The target was an Smr domain-containing protein.

Target sequence: MARGKQDRPWEAQLRVDLHGKNRETAIWATKQAVFDARRRGFTRLEVIVGRGLGTQDGKAILKPVVEKWLHGPEARAAGVRDAQPGPGGGTFRVSVTPPERTVGGS

Starting nanobody binder, numbered sequentially: QVQLQESGGGLVQPGGSLRLSCAASGDISNIIDIGWYRQSPGKQRELVATIYSGGATLHVYSVKGRFTISRENAKNAWYLQMNSLKPEDTGVYYCHAFEYDTPDSWGQGTQVTVSS

This is the structural model for those sequences.
């Protein structure tokens, strides 16, 4: 069964485009996108690390740096719940913790 | 607190293009991102796209491939290039700024109407 009514496939709500940025900018933007998503009530981001031309594929340049951050303790503390490679190898599918009202509700 | 002013809205045919502009004034030193929201009749304001100070962009999936946010640093101006416009894109488009330690700032909006 490709998709069931109760089987909610992962669908990006936001597309974050980091291609062509240096590594420091890409990490900073990833952090801000996670914060921004949680503040605005989004939980699923497609993060595009892109492909470079004529060198080591652009995704190879940004991919390991962004992947390391997404799986690290800072990302966990920021609210990243999961990060998996997307189809085609140039993206990450990032899930973040829902807004705070679901934590410690009364 | 930053002040935002939108321009560039109007009436356009389906399949057409439009470029919205947002000019920021006041204290812009604390801006984290500038973005666009839209509000269709009877609906809540929804995010369309945002651009971070380092130039990375964020777009909602529904405008993927059709809309592009950009900025022109020399003018403190931000743009939303809207291509392949559809009647569904009709609405009031608001410029929005997210800033350190302040509430979000909003422009007054510019009308976009996609109609034959």
């Amino acid at each position: 069964m490709a998709r069931g009514k109760q089987d909610r496939p992962w669908e990006a709500q936001l597309r974050v485009d980091l291609h062509g940025k240096n590594r420091e900018t890409a990490i900073w933007a990833t952090k801000q996108a996670v914060f921004d998503a949680r503040r605005r009530g989004f939980t699923r981001l497609e993060v595009i690390v892109g492909r470079g031309l004529g060198t080591q594929d652009g995704k190879a340049i940004l991919k390991p740096v962004v992947e390391k951050w997404l799986h690290g303790p800072e990302a966990r503390a920021a609210g990243v719940r999961d990060a998996q490679p997307g189809p085609g190898g140039g993206t990450f599918r990032v899930s973040v913790t829902p807004p705070e009202r679901t934590v410690g509700g009364s | 607190q930053v002040q935002l002013q939108e321009s560039g809205g109007g009436l356009v045919q389906p399949g057409g293009s439009l470029r919205l502009s947002c000019a920021a004034s006041g204290d812009i030193s604390n801006i984290i991102d500038i973005g666009w929201y839209r509000q269709s009749p009877g609906k809540q304001r929804e995010l369309v796209a945002t651009i971070y100070s380092g130039g990375a962009t964020l777009h909602v999936y529904s405008v993927k491939g059709r809309f592009t946010i950009s900025r022109e640093n020399a003018k403190n101006a931000w743009y939303l290039q809207m291509n392949s416009l559809k009647p569904e894109d009709t609405g009031v488009y608001y410029c929005h700024a997210f800033e350190y330690d302040t509430p979000d700032s909003w422009g007054q909006g510019t009308q976009v109407t996609v109609s034959s």

All structures and binding outcomes described here were predicted by computation, not measured.

The first variant carried L58K, replacing a CDR2 leucine that packed against the target's Leu14, Val16 and Ala33. The mutation made for a far worse predicted binder than its parent, the starting design. No reliable binding pose emerged, probably because a charged amine is costly to bury among nonpolar side chains.

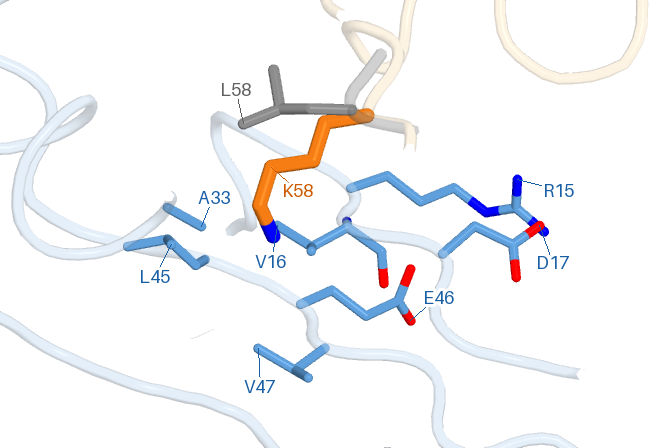
L58K overlaid on the parent's pose, with the old side chain gray, the new one orange and target residues, including Val16 and Ala33, blue. Only one of the repeated predictions is pictured each time, with dashes for its possible hydrogen bonds; a bond that most other predictions lack is treated as absent in the text.

A56V changed a CDR2 alanine that only grazed the target's Asp17, Leu18, Lys21 and Ala29. Adding it was predicted to make binding far tighter, and this variant became the parent. Val56 packed against target Leu18, Lys21 and Ala29, suggesting that its two extra methyl groups filled space that alanine had left open.

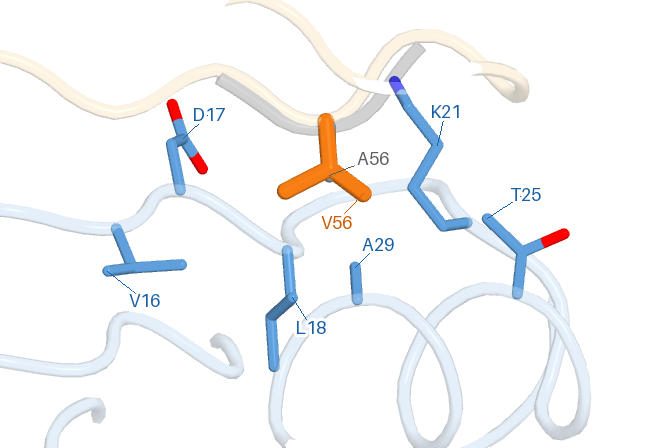
A56V among target residues including Leu18, Lys21 and Ala29.

G55N altered the neighbouring glycine, which lay in faint contact with the target's Lys21. With this mutation, the nanobody was expected to bind less well than the parent. Asparagine made no more of that contact, so it may have cost the loop glycine's backbone freedom while offering nothing in return.

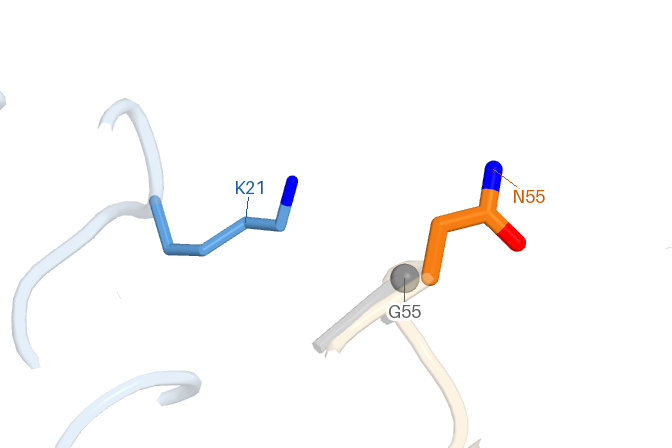
G55N beside target Lys21.

I32G removed a CDR1 side chain that rested on the target's Trp28. With it included, the binder was predicted to fall far short of the parent. Gly32 held no consistent contact with the target, and the loss of hydrophobic packing on the indole ring was the likely cause.

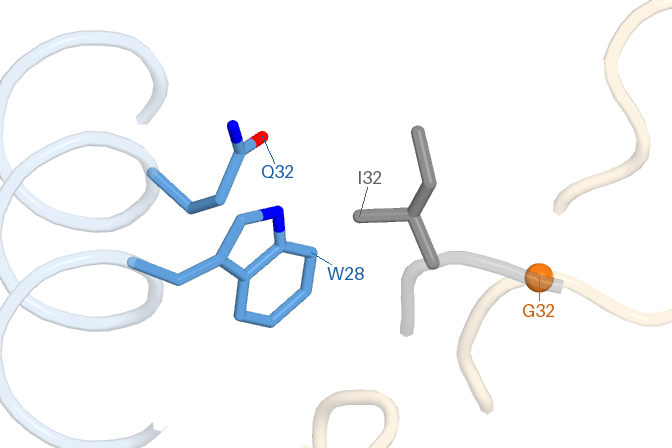
I32G with target Trp28 and Gln32.

T57D replaced a CDR2 threonine whose backbone was hydrogen-bonded to that of Asp17, in a target strand. The variant was modelled as binding far more loosely than the parent. The backbone bond survived and binder His59 gained packing on target Arg15, but binder Leu58 lost target Ala33, and binder Tyr61 lost its packing and hydrogen bond with target Glu46. A carboxylate beside the acidic Asp17 may have unsettled this stretch of the interface.

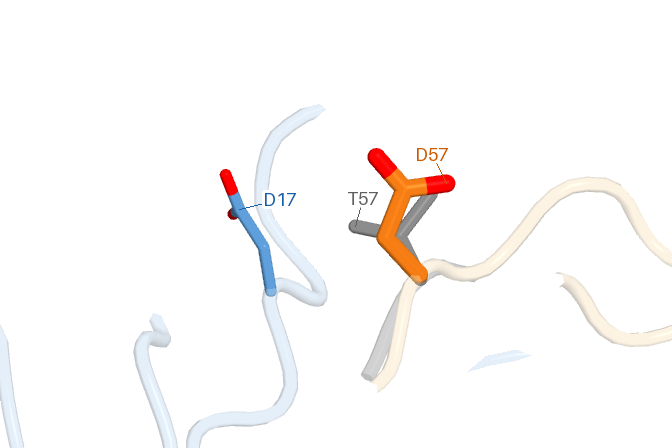
T57D beside target Asp17.

L58F put an aromatic ring in place of the leucine lying against target Leu14, Val16 and Ala33. Computed affinity worsened sharply. The binder could not be placed with confidence, which suggested that this site required a particular size and shape as well as hydrophobicity.

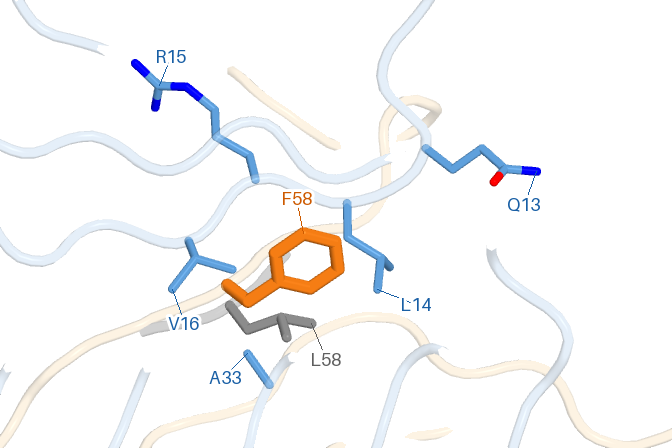
L58F overlaid on the parent's pose, near target Leu14, Val16 and Ala33.

T57V exchanged hydroxyl for methyl on the threonine paired with the backbone of target Asp17. In the predictions, this made for a much poorer binder. The pairing persisted and binder Tyr52 gained a hydrogen bond to the backbone of target Ala33, but binder Leu58 again lost its packing on that alanine. Since a neutral replacement also failed, charge alone could not explain this position; threonine itself may have helped to seat its neighbour.

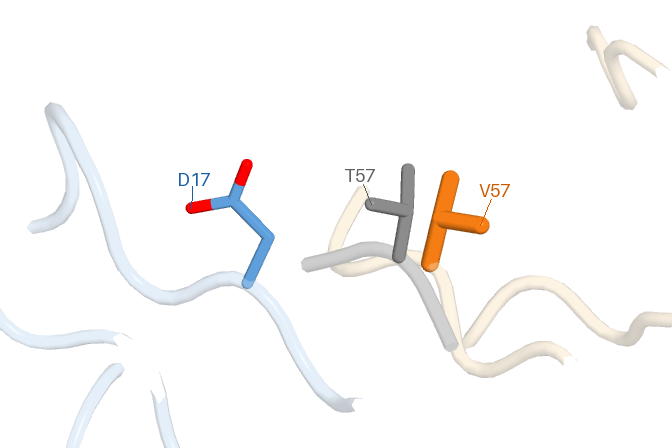
T57V beside target Asp17.

D33L replaced a CDR1 aspartate that sat close to another negative charge, the target's Asp36. Introducing it was expected to weaken binding greatly. No dependable pose was found, so any relief from repulsion was apparently outweighed, perhaps by the difficulty of fitting a bulky nonpolar group beside charged target residues.

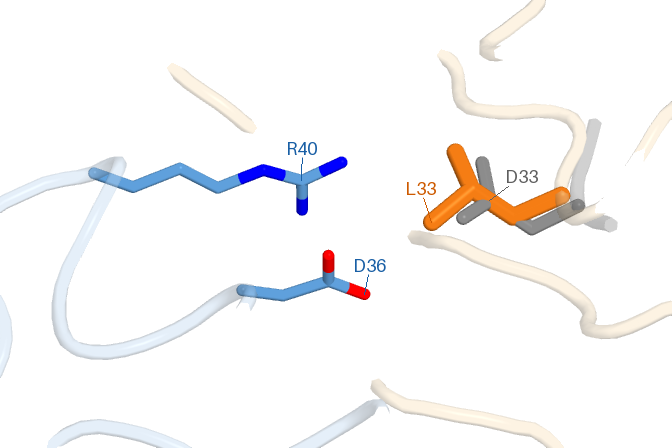
D33L with target Asp36 and Arg40.

Y52F removed the hydroxyl from a CDR2 tyrosine that lay on the target's helical residues Trp28, Gln32, Ala33 and Asp36 and hydrogen-bonded to Asp36. Once it was made, the nanobody was predicted to bind far worse. The variant had no well-defined pose despite keeping the ring, implying that the hydrogen bond was an important anchor.

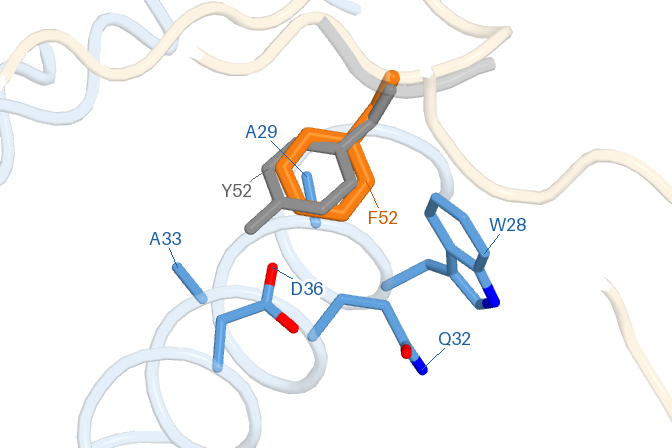
Y52F overlaid on the parent's pose, near target Trp28, Gln32, Ala33 and Asp36.

L58A shortened the leucine that contacted target Leu14, Val16 and Ala33. A binder carrying it was expected to underperform the parent by a wide margin. Ala58 still touched Leu14 and Val16 but no longer reached Ala33, and binder Tyr61 lost its packing on target Gln13 and Glu46. Alanine was probably too short to bridge the target's strand and helix.

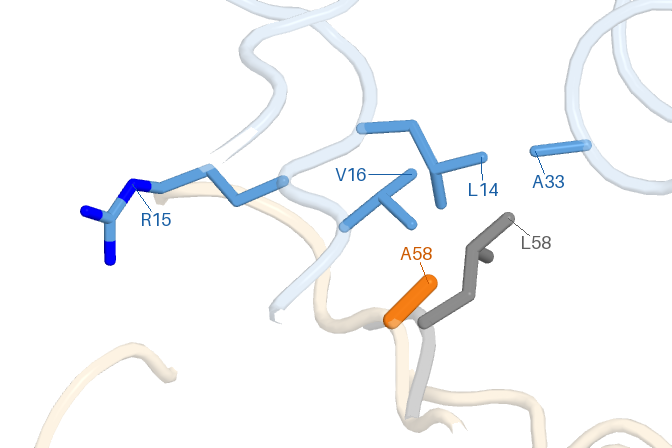
L58A with target Leu14, Arg15, Val16 and Ala33.

D33G removed the binder's acidic side chain near target Asp36 altogether. The variant was predicted to bind more tightly and became the new parent, carrying both A56V and D33G. Gly33 made no lasting target contact, but Phe98 in the binder's CDR3 gained packing on Asp36. Glycine plausibly ended the repulsion without the bulk that leucine had imposed.

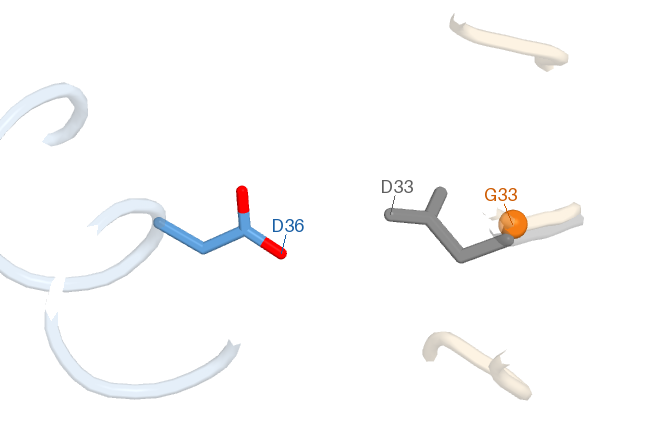
D33G beside target Asp36.

Y52Q substituted a flexible amide for the tyrosine that covered target Trp28, Gln32, Ala33 and Asp36 and hydrogen-bonded to the aspartate. Modelled affinity fell steeply from that of the new parent. No convincing pose remained, although glutamine can donate hydrogen bonds. Together with Y52F, this suggested that the site needed both the ring and the hydroxyl it held in place.

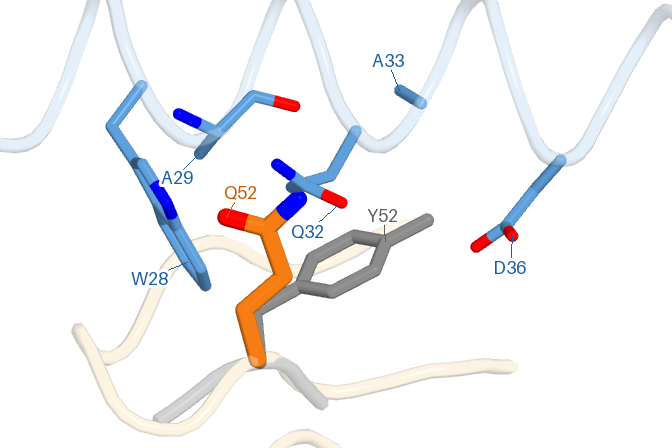
Y52Q overlaid on the parent's pose, near target Trp28, Gln32, Ala33 and Asp36.

V56T placed a hydroxyl where the binder's valine packed against target Leu18, Lys21 and Ala29. The result was a far weaker predicted binder. Its position on the target was uncertain, and because threonine nearly matches valine in shape, the earlier gain over alanine probably depended on the added bulk being nonpolar.

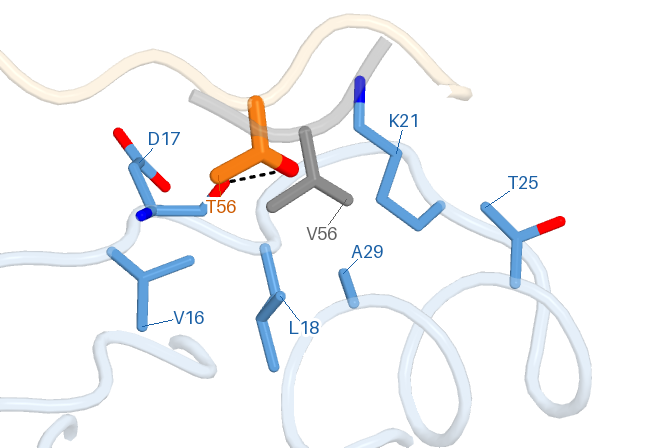
V56T among target residues including Leu18, Lys21 and Ala29.

F98V replaced the CDR3 phenylalanine that now leaned on target Asp36. Adding this mutation was computed to make binding much weaker. Val98 only brushed target Arg39 and Arg40, while binder Ser53 picked up packing on target Trp28. Valine seemed to lack the reach of the ring, and the new contact did not compensate.

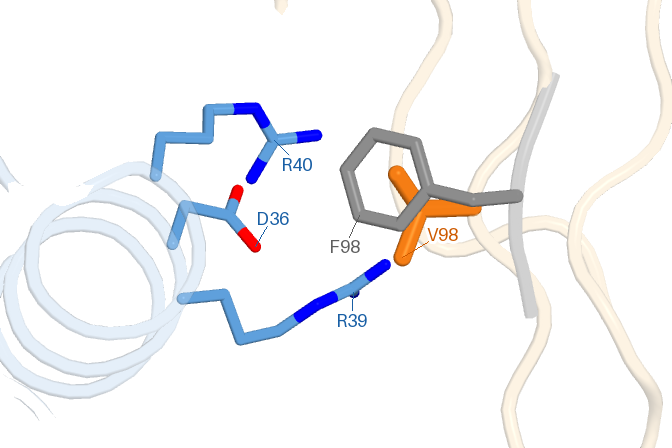
F98V with target Asp36, Arg39 and Arg40.

G55A added a methyl group to the CDR2 glycine that skimmed target Lys21. With this change, the nanobody was expected to bind far less well. Ala55 packed on target Trp28, but the binder had adopted a different pose. As asparagine had also been unfavorable, the original arrangement may have relied on a backbone conformation best suited to glycine.

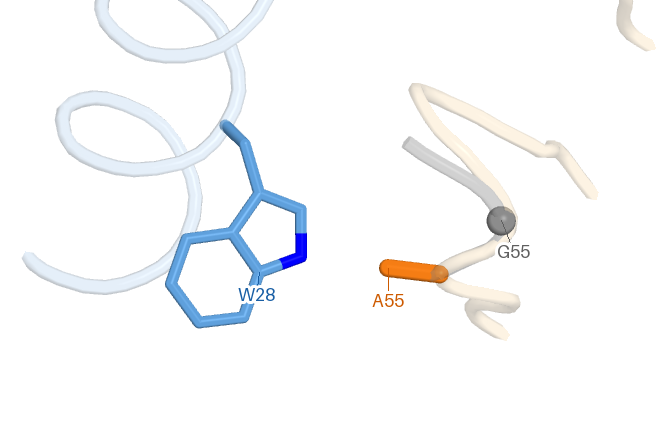
G55A near target Trp28, with the parent overlaid on the variant's pose.

G54Q lengthened the preceding glycine, which had only marginal contact with target Lys21 and Thr25. With glutamine present, the binder was predicted to trail the parent. Gln54 did pack on Thr25, so the contacts did not explain the decline; reduced loop flexibility was one possibility.

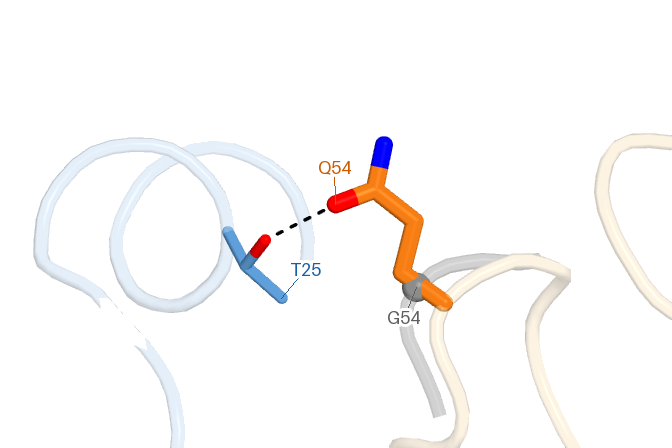
G54Q beside target Thr25.

L58A was then made in the parent containing D33G, where the leucine still met target Leu14, Val16 and Ala33. It was again modelled as a far looser binder. Ala58 kept the two strand contacts and lost Ala33, and binder Tyr61 lost its backbone hydrogen bond to target Gln13. Binder Ser53 gained a hydrogen bond to target Gln32 and binder Tyr100 packed on target Phe35, but these apparently could not offset an underfilled hydrophobic site.

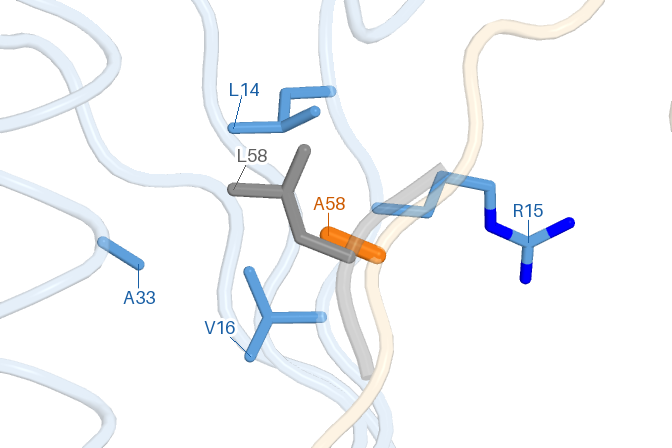
L58A in the D33G background, with target Leu14, Arg15, Val16 and Ala33.

The best design overall combined A56V and D33G. Its interface was confidently modelled, and it was predicted to bind far better than the starting nanobody.

Final sequence: QVQLQESGGGLVQPGGSLRLSCAASGDISNIIGIGWYRQSPGKQRELVATIYSGGVTLHVYSVKGRFTISRENAKNAWYLQMNSLKPEDTGVYYCHAFEYDTPDSWGQGTQVTVSS

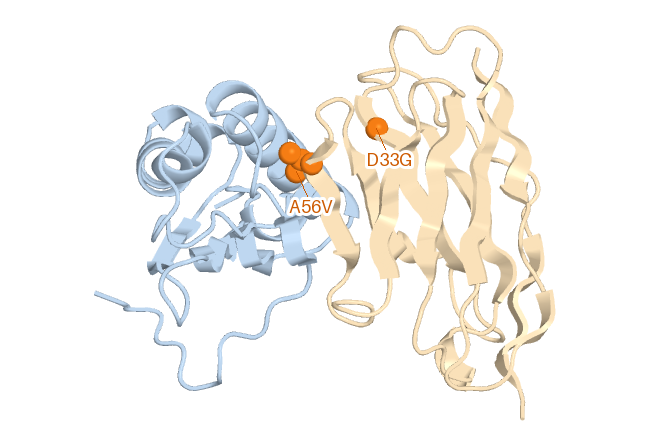
The final complex, with the target pale blue, the binder pale orange and the changes at A56V and D33G shown as orange spheres.

Taken together, the predictions favored an interface carried largely by CDR2, with closely fitted nonpolar side chains: binder Val56 against target Leu18, Lys21 and Ala29, and binder Leu58 spanning target Leu14, Val16 and Ala33. Along the target's helix, they favored tyrosine at binder position 52 for its packing and its hydrogen bond to target Asp36, supported by binder Ile32 on target Trp28 and binder Phe98 on target Asp36. Binder Thr57 and His59 paired with the target's backbone at Asp17 and Arg15, and threonine was preferred at 57 even though its replacements kept that bond. Glycine was the best residue tried at binder positions 33, 54 and 55.

The predictions disfavored an acidic or bulky residue at binder position 33, added polarity at 56, a charged, aromatic or undersized residue at 58, smaller side chains at 32 and 98, and the loss of either ring or hydroxyl at 52.